User: The target is primosomal protein 1 from Salmonella enterica: IPCGKFAMYPAWQPDADFQRQAALWGVALREPVTAEELAAFIAYWQAEGKVFHHIQWQQKLARSVQISRSSNGGMPQRDINSVSEPDNHIPPGFRGHHHHHH

The starting design is a 94-residue minibinder: GLSYFLSLYIQYINYRLGKGPRPPTEEDFDRALEEVMKEMPDEELRRRLEELSREVLRRAREARFRSYDEVEEFNDRVFDAFDPIFEEAERLLQ

The predicted pose of the binder on its target:
């Protein structure tokens, strides 16, 4: 796995514990990512030519699979507009966590 | 190193959006930061890394998001912010 950012490539694979990681992100996959799902993801992003860190690729894969399995659609729609900063609004239910450095 | 720290950051962000079973602990972040700092070849880069990491977490805690697109844009900026530090570290370790 390349260090830093890299463009998607055919041999890329998520970490062996990807399912566990995705669950921590709120993406509970009942079944492992299939070879077909991975191949479709890789092909789409190879065509886009964008560069991301490995963990970004994994987060994108998790979201892609979640959306695809939920909607029975193809690759997820992406609103890839990186030129504007969003207005940040805390969603309802933010819990606020204490941070101690002692 | 950095991949694990960023994984915890992603877990935190999703938890703030109501996703996932639990957030990382402060100990989790502290341990991850220590591991990334071991990868730095000198003290100046370690200092820059620590300052950036703590600033990222502070901004993430204060940030408000209306959509996943806003989260993805914020995350992209976070990941980009680390690039200069790691590019310099790689040059020094050649």
């Amino acid at each position: 796995i390349p260090c830093g950012k890299f463009a998607m490539y055919p041999a890329w694979q998520p970490d062996a514990d990807f399912q566990r990681q995705a669950a921590l992100w709120g993406v509970a996959l009942r079944e492992p990512v299939t070879a077909e799902e991975l191949a479709a993801f890789i092909a789409y992003w190879q065509a886009e030519g964008k560069v991301f860190h490995h963990i970004q690729w994994q987060q994108k894969l998790a979201r892609s699979v979640q959306i695809s399995r939920s909607s029975n659609g193809g690759m997820p729609q992406r609103d890839i507009n990186s030129v504007s900063e969003p207005d940040n609004h805390i969603p309802p239910g933010f819990r606020g966590h204490h941070h101690h450095h002692h | 190193g950095l991949s694990y720290f960023l994984s915890l950051y992603i877990q935190y962000i999703n938890y703030r959006l109501g996703k996932g079973p639990r957030p990382p602990t402060e100990e989790d972040f502290d341990r991850a930061l220590e591991e990334v700092m071991k990868e730095m070849p000198d003290e100046e880069l370690r200092r820059r890394l620590e300052e950036l990491s703590r600033e990222v977490l502070r901004r993430a805690r204060e940030a408000r998001f209306r959509s996943y697109d806003e989260v993805e844009e914020f995350n992209d900026r976070v990941f980009d912010a680390f690039d200069p530090i790691f590019e310099e570290a790689e040059r020094l370790l050649q």

Where does it sit?

Model: Its first helix and the following loop lie against target Leu24, Trp25, Ile55 and Gln59, a largely hydrophobic patch. Its fourth helix meets the more polar target residues Lys5, His53, Gln56 and Arg63. All structures and binding changes here are computed, not measured.

User: Is predicted binding enhanced by the binder mutation Arg77Tyr?

Model: No, essentially unaltered. The pose changes, but neither side chain at this helix 4 position keeps a steady hold on the target. The starting design remains the parent, the best so far, on which each trial builds.

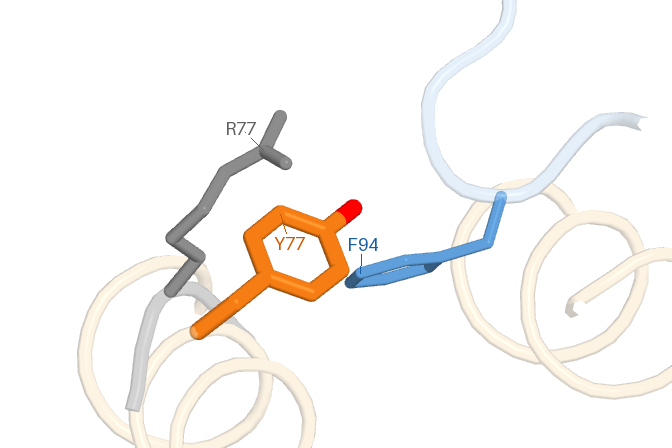
Arg77Tyr and target Phe94, with the old binder laid onto the new pose, the old side chain gray, the new one orange and the target blue. The close-ups each come from a single predicted structure, whose polar contacts are dashed; some don't hold up in repeat predictions, and the text doesn't count them.

User: Would Glu26Tyr hurt the binder's modelled grip?

Model: No, it should hold steady. In helix 2, the glutamate has no lasting contact, while the tyrosine hydrogen-bonds to target Glu85 and rests on Pro86. The pose shifts and binder Glu72 pairs with target Lys60, yet these additions bring no clear gain, so the parent stays.

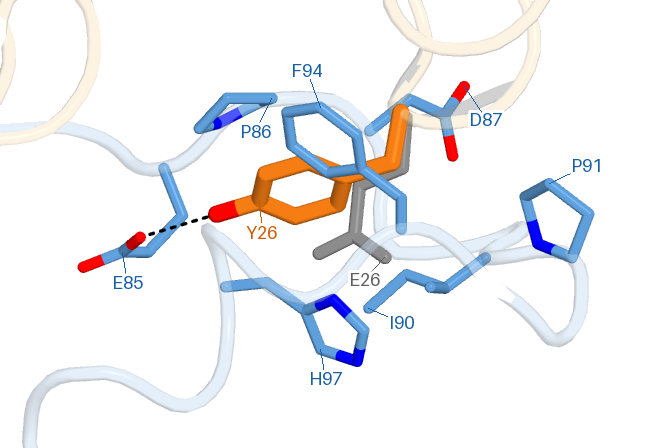
Glu26Tyr near target Glu85 and Pro86, with the old binder laid onto the new pose.

User: Is predicted binding lower or higher after Arg16Lys and Phe79Val?

Model: Much higher. In helix 4, Phe79 lies against target Gln56, whereas valine meets both His53 and Gln56. The pose shifts: binder Ile10 reaches target Ile55, binder Glu72 forms a salt bridge with target Lys60, and binder Glu90 meets target Cys3, although binder Asp83 stops packing against target Lys5. The smaller side chain may let the helix settle better. Position 16 has no steady contact either way, but neither mutation is tested alone. Both carry forward.

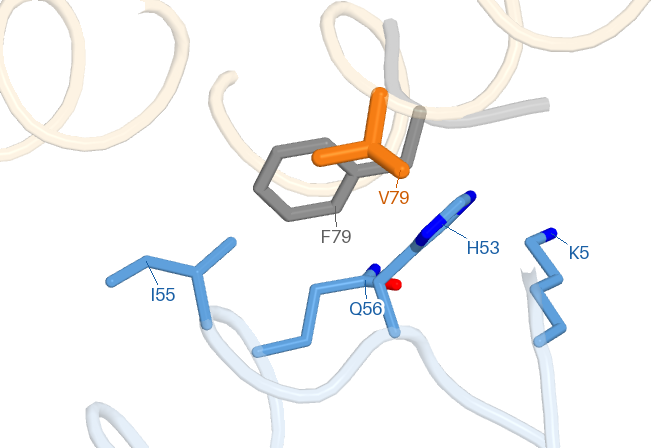
Phe79Val with target Lys5, His53, Ile55 and Gln56.

User: Is computed binding diminished in the Ser7Leu variant?

Model: Yes, greatly. Ser7, in helix 1, sits against target Ile55, and with leucine the binder cannot be placed reliably. The site may have little spare room, though there are no trustworthy new contacts to confirm that. The parent is kept.

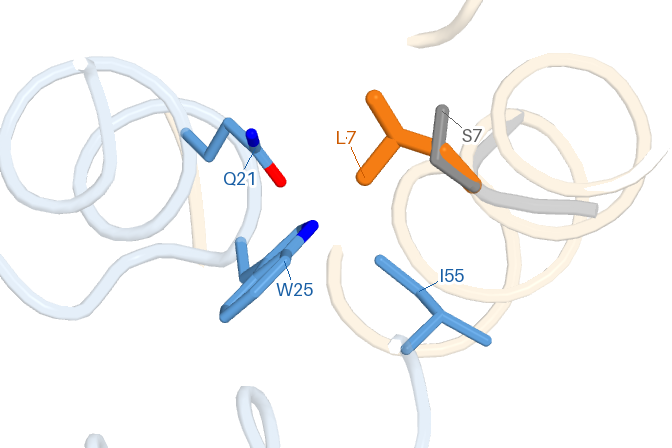
Ser7Leu with target Gln21, Trp25 and Ile55.

User: Do Ile10Lys and Gln11Glu enhance predicted binding?

Model: No, it is sharply diminished. In the parent's first helix, Ile10 covers target Trp25, Ile55 and Gln59, and binder Gln11 leans on target Leu24. The variant has no dependable pose. Burying charges against this oily patch is probably costly, and both mutations are dropped.

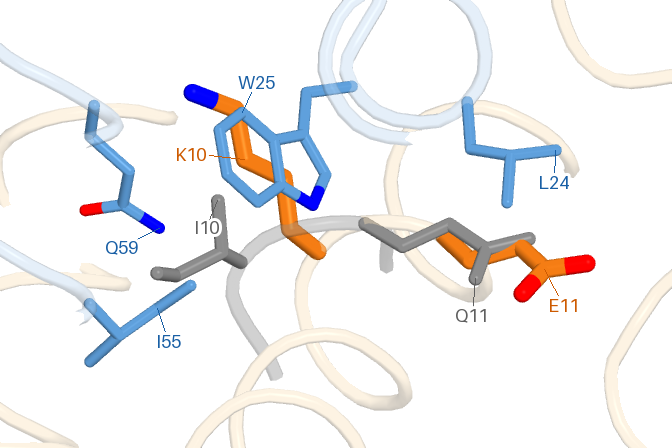
Ile10Lys and Gln11Glu with target Leu24, Trp25, Ile55 and Gln59.

User: Would Met40Leu with Tyr68Glu hurt the modelled grip?

Model: No, it would improve it. Tyr68, in helix 4, lies against target Arg63, and glutamate turns that contact into a salt bridge, while binder Glu90 leaves target Cys3. Loop position 40 has no regular partner before or after. Charge pairing is a plausible reason, though the trial does not separate the mutations. Both join the parent.

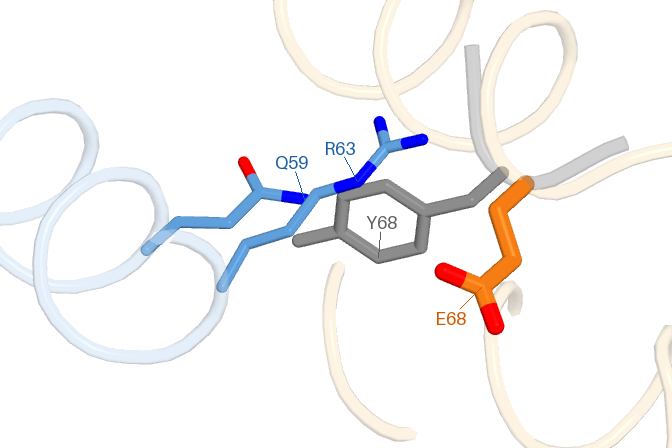
Tyr68Glu with target Gln59 and Arg63.

User: Is computed binding lower or higher after Ile13Ala?

Model: Higher. Neither residue at this helix 1 position steadily touches the target, though binder Glu90 regains target Cys3. Trimming the side chain may adjust the binder's own packing, but the contacts offer no clear explanation. Ala13 is carried forward.

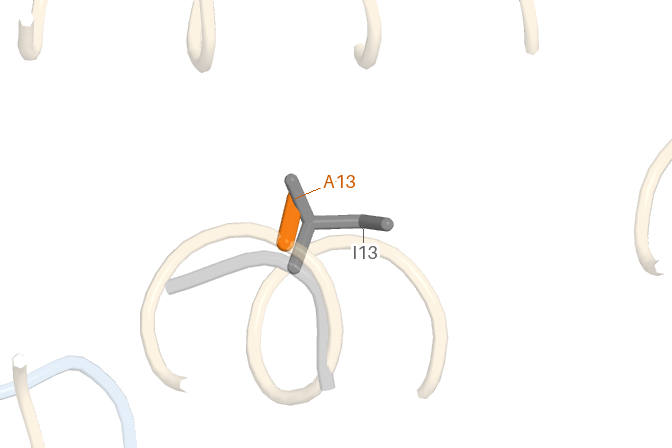
Ile13Ala, with no target residue near enough to draw.

User: Is predicted binding diminished with Ile10Met and Glu68Tyr?

Model: Yes, diminished. Methionine keeps target Ile55 and Gln59 but trades Trp25 for Gln56. Tyrosine packs against target Arg63, whose salt bridges to binder positions 68, 69 and 72 disappear. Binder Lys19 also leaves target Gly26, and a new hydrogen bond from binder Asn75 to target Gln59 apparently cannot compensate. Either mutation could be responsible, and neither is kept.

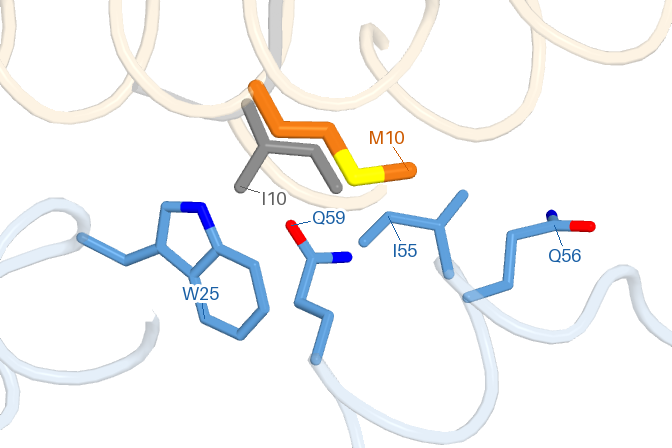
Ile10Met with target Trp25, Ile55, Gln56 and Gln59.

User: Is modelled binding enhanced by Lys19Met and Asp69Glu?

Model: No, diminished. Loop residue 19 still rests on target Gly26, and residue 69, in helix 4, still pairs with target Arg63. One mutation removes a charge and the other lengthens an acid, but the unchanged contacts leave the loss unexplained. The parent stands.

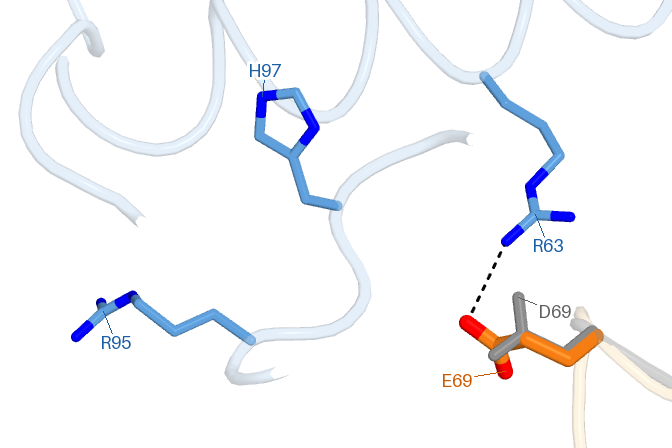
Asp69Glu with target Arg63, Arg95 and His97.

User: Would Gly20Trp be expected to hurt the grip?

Model: Yes, predicted binding weakens greatly. This loop glycine only grazes target Ala23 through Gly26. Tryptophan presses against target Ala23 and Leu24, and binder Glu68 adds packing with target Arg63, but binder Pro21 loses target Leu24 and binder Glu90 loses target Cys3. The loop may need glycine's small size or backbone freedom, and Gly20 stays.

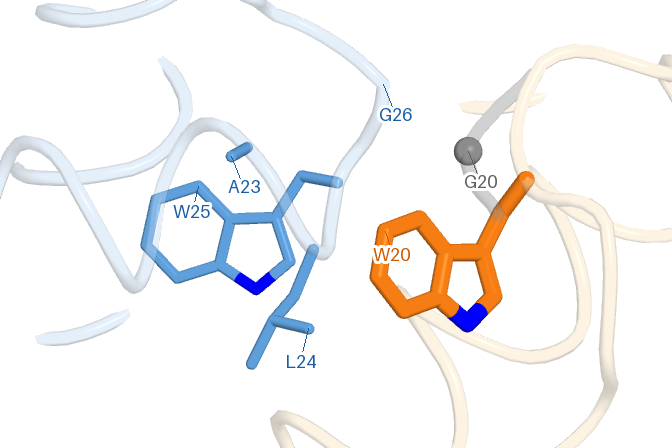
Gly20Trp with target Ala23, Leu24, Trp25 and Gly26.

User: Is predicted binding lower or higher after Pro21Ala and Val71Ile?

Model: Lower. The loop proline's ring sits on target Leu24, a contact alanine does not maintain, and binder Glu90 parts from target Cys3. Position 71, in helix 4, merely brushes target Gln59 either way. Losing proline's packing and rigidity is a plausible cause, though it is not isolated. The parent is unchanged.

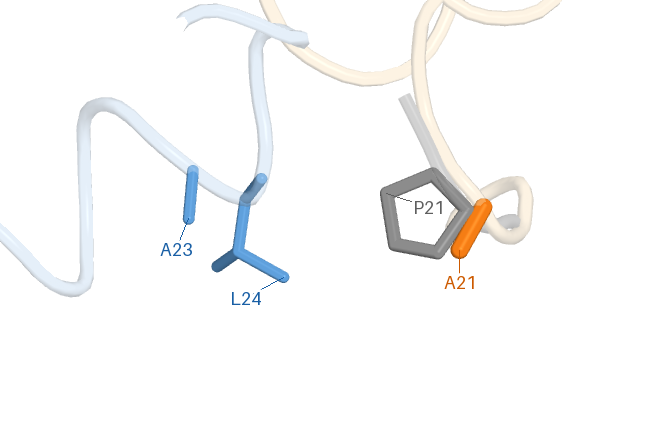
Pro21Ala with target Ala23 and Leu24.

User: Is computed binding diminished with Ser7Leu and Val79Phe?

Model: Yes, severely. Leucine adds target Trp25 to its Ile55 contact, and phenylalanine adds target Ile55 to His53 and Gln56. Binder Asp83 again packs against target Lys5, while binder Glu90 loses target Cys3. Touching more does not guarantee a better fit: extra bulk may crowd target Ile55, consistent with the earlier trials at both positions. Neither mutation is retained.

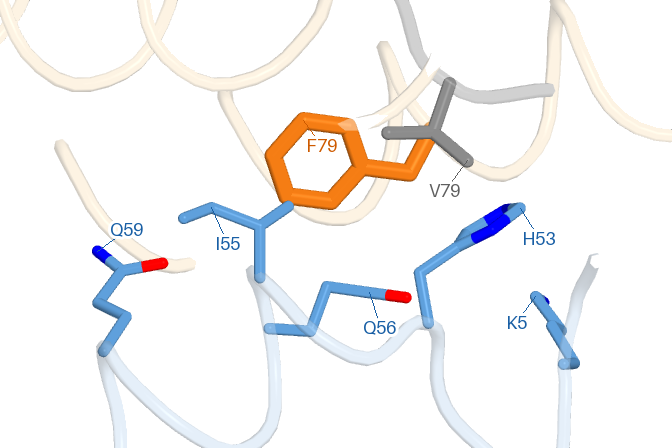
Val79Phe with target Lys5, His53, Ile55, Gln56 and Gln59.

User: Do Ile10Val and Asp76Tyr enhance modelled binding?

Model: No, it falls steeply. The shorter valine holds target Trp25 and Gln59 but no longer reaches Ile55. In helix 4, Asp76 hydrogen-bonds to target Gln56, whereas tyrosine simply lies against Phe52 and Gln56. Either the lost hydrophobic contact or the lost hydrogen bond could matter. The parent stays.

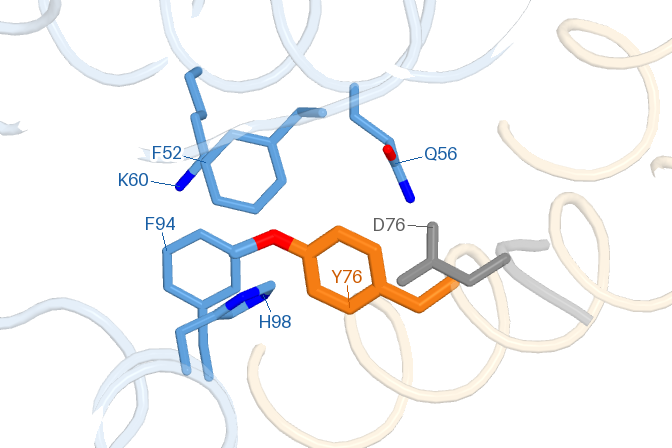
Asp76Tyr with target Phe52, Gln56 and Lys60.

User: Would Gly20Tyr with Glu68Phe hurt the predicted grip?

Model: Yes, it would weaken it greatly. A ring replaces the glycine skimming target Ala23 through Gly26, and phenylalanine cannot form glutamate's salt bridge with target Arg63. No reliable pose emerges, so crowding and lost charge pairing are only inferences. Both mutations are discarded.

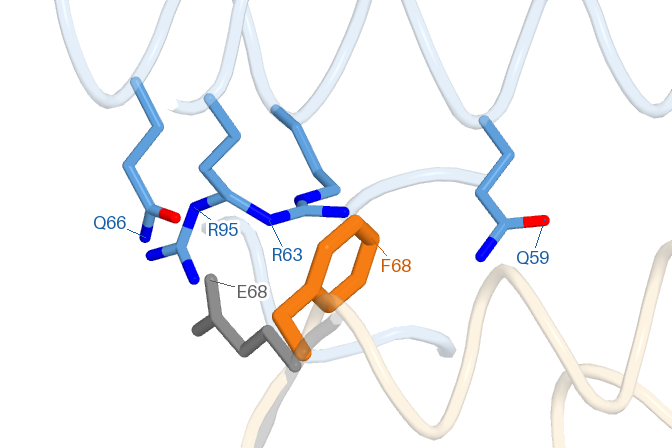
Glu68Phe near target Gln59, Arg63 and Gln66, with the variant laid onto the earlier design's pose.

User: Is computed binding lower or higher after Ile10Lys and Asn75Thr?

Model: Much lower. Lysine still lies along target Trp25 and Gln59, even hydrogen-bonding to the latter, but gives up Ile55. Binder Lys19 loses target Gly26, and binder Glu68 loses its bridge to target Arg63. Position 75, in helix 4, stays at the fringe of target Gln59. Charge again seems ill suited to position 10, although lysine is not tested alone. The parent is kept.

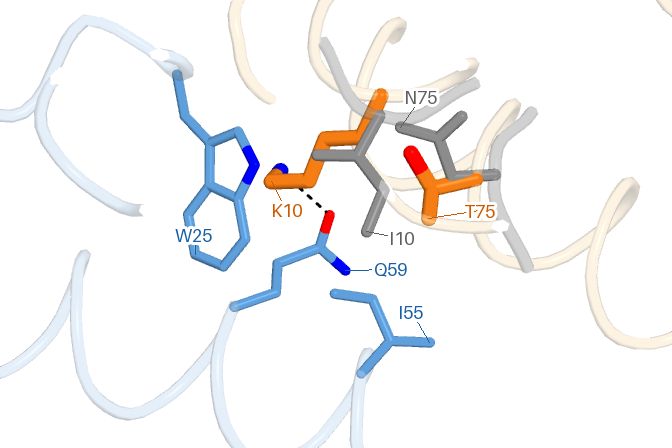
Ile10Lys and Asn75Thr with target Trp25, Ile55 and Gln59.

User: Is predicted binding diminished with Ser7Arg and Arg22Lys?

Model: Yes, diminished. Arg7 keeps target Ile55, reaches Gln21 and forms salt bridges with target Asp15 and Asp17. Loop position 22 only skims target Leu24 either way. Binder Asn75 gains a hydrogen bond to target Gln59, while binder Lys19 loses target Gly26. As with leucine, bulk at position 7 may cost more than the new contacts repay. Neither mutation carries forward.

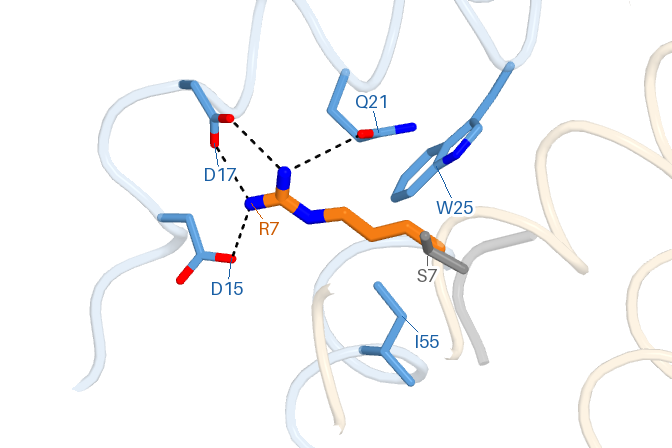
Ser7Arg with target Asp15, Asp17, Gln21, Trp25 and Ile55.

User: Is modelled binding enhanced by Leu2Tyr and Tyr9Trp?

Model: Yes, enhanced. Both lie in helix 1, where neither original residue has a steady target contact. Tyr2 just brushes target His53, and Trp9 finds no lasting partner. Binder Asn75 gains a hydrogen bond to target Gln59, while binder Val79 and Glu90 lose target His53 and Cys3, respectively. The contacts do not readily explain the gain, which may be indirect. Both mutations are kept.

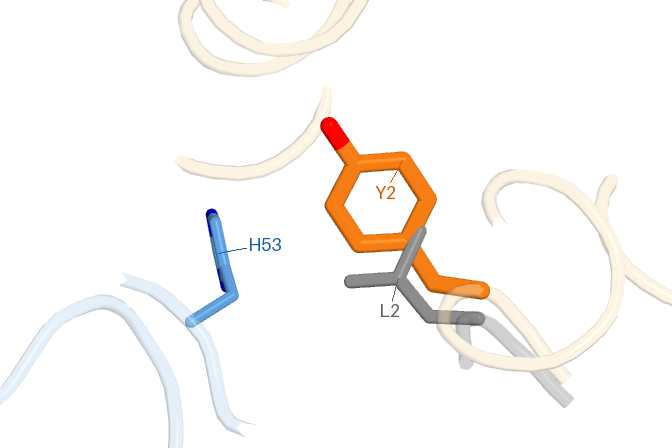
Leu2Tyr with target His53.

User: Which design is best overall?

Model: The one carrying Leu2Tyr, Tyr9Trp, Ile13Ala, Arg16Lys, Met40Leu, Tyr68Glu and Phe79Val. Its interface is confidently modelled, and it is predicted to bind far better than the starting design.

Its sequence is: GYSYFLSLWIQYANYKLGKGPRPPTEEDFDRALEEVMKELPDEELRRRLEELSREVLRRAREARFRSEDEVEEFNDRVVDAFDPIFEEAERLLQ

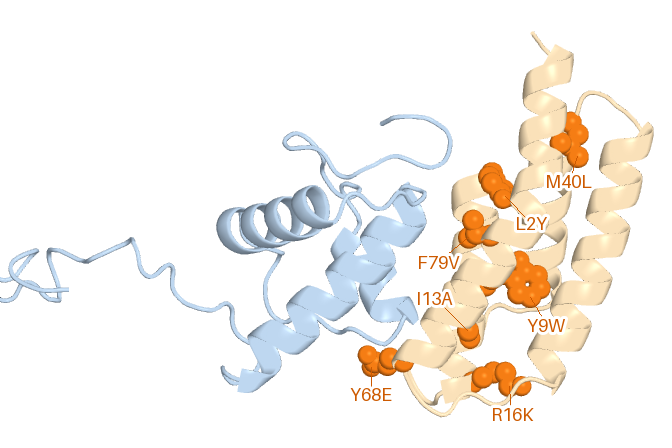
The final complex, with the target pale blue, the binder pale orange and side chains that differ from the start as orange spheres.

User: What does this target want from a binder?

Model: The predictions favor a closely fitted first helix, with binder Leu6 and Ser7 on target Ile55, binder Ile10 and Asn14 on target Trp25, and binder Gln11 on target Leu24. Position 7 does best small and position 10 as isoleucine, though its replacements all come with a second mutation. In the adjoining loop, they favor keeping Lys19, Gly20 and Pro21 beside target Leu24 through Gly26, with the lysine also hydrogen-bonding to target Gln66.

Along helix 4, they favor acids facing positive charges: binder Glu68, Asp69 and Glu72 around target Arg63, with Glu72 also reaching target Lys60, and binder Asp80 at target Lys5. Binder Asn75, Asp76 and Asp83 hydrogen-bond to target Gln59, Gln56 and His53, respectively, and designs with a compact valine at position 79 fare better than those with phenylalanine.

Changes away from direct contact, such as Ile13Ala, can also help. The predictions disfavor bulk at binder positions 7 and 20, even when it adds contacts, and, on the evidence of paired mutations, charge at position 10 or an aromatic ring in place of the acid at 68 or 76.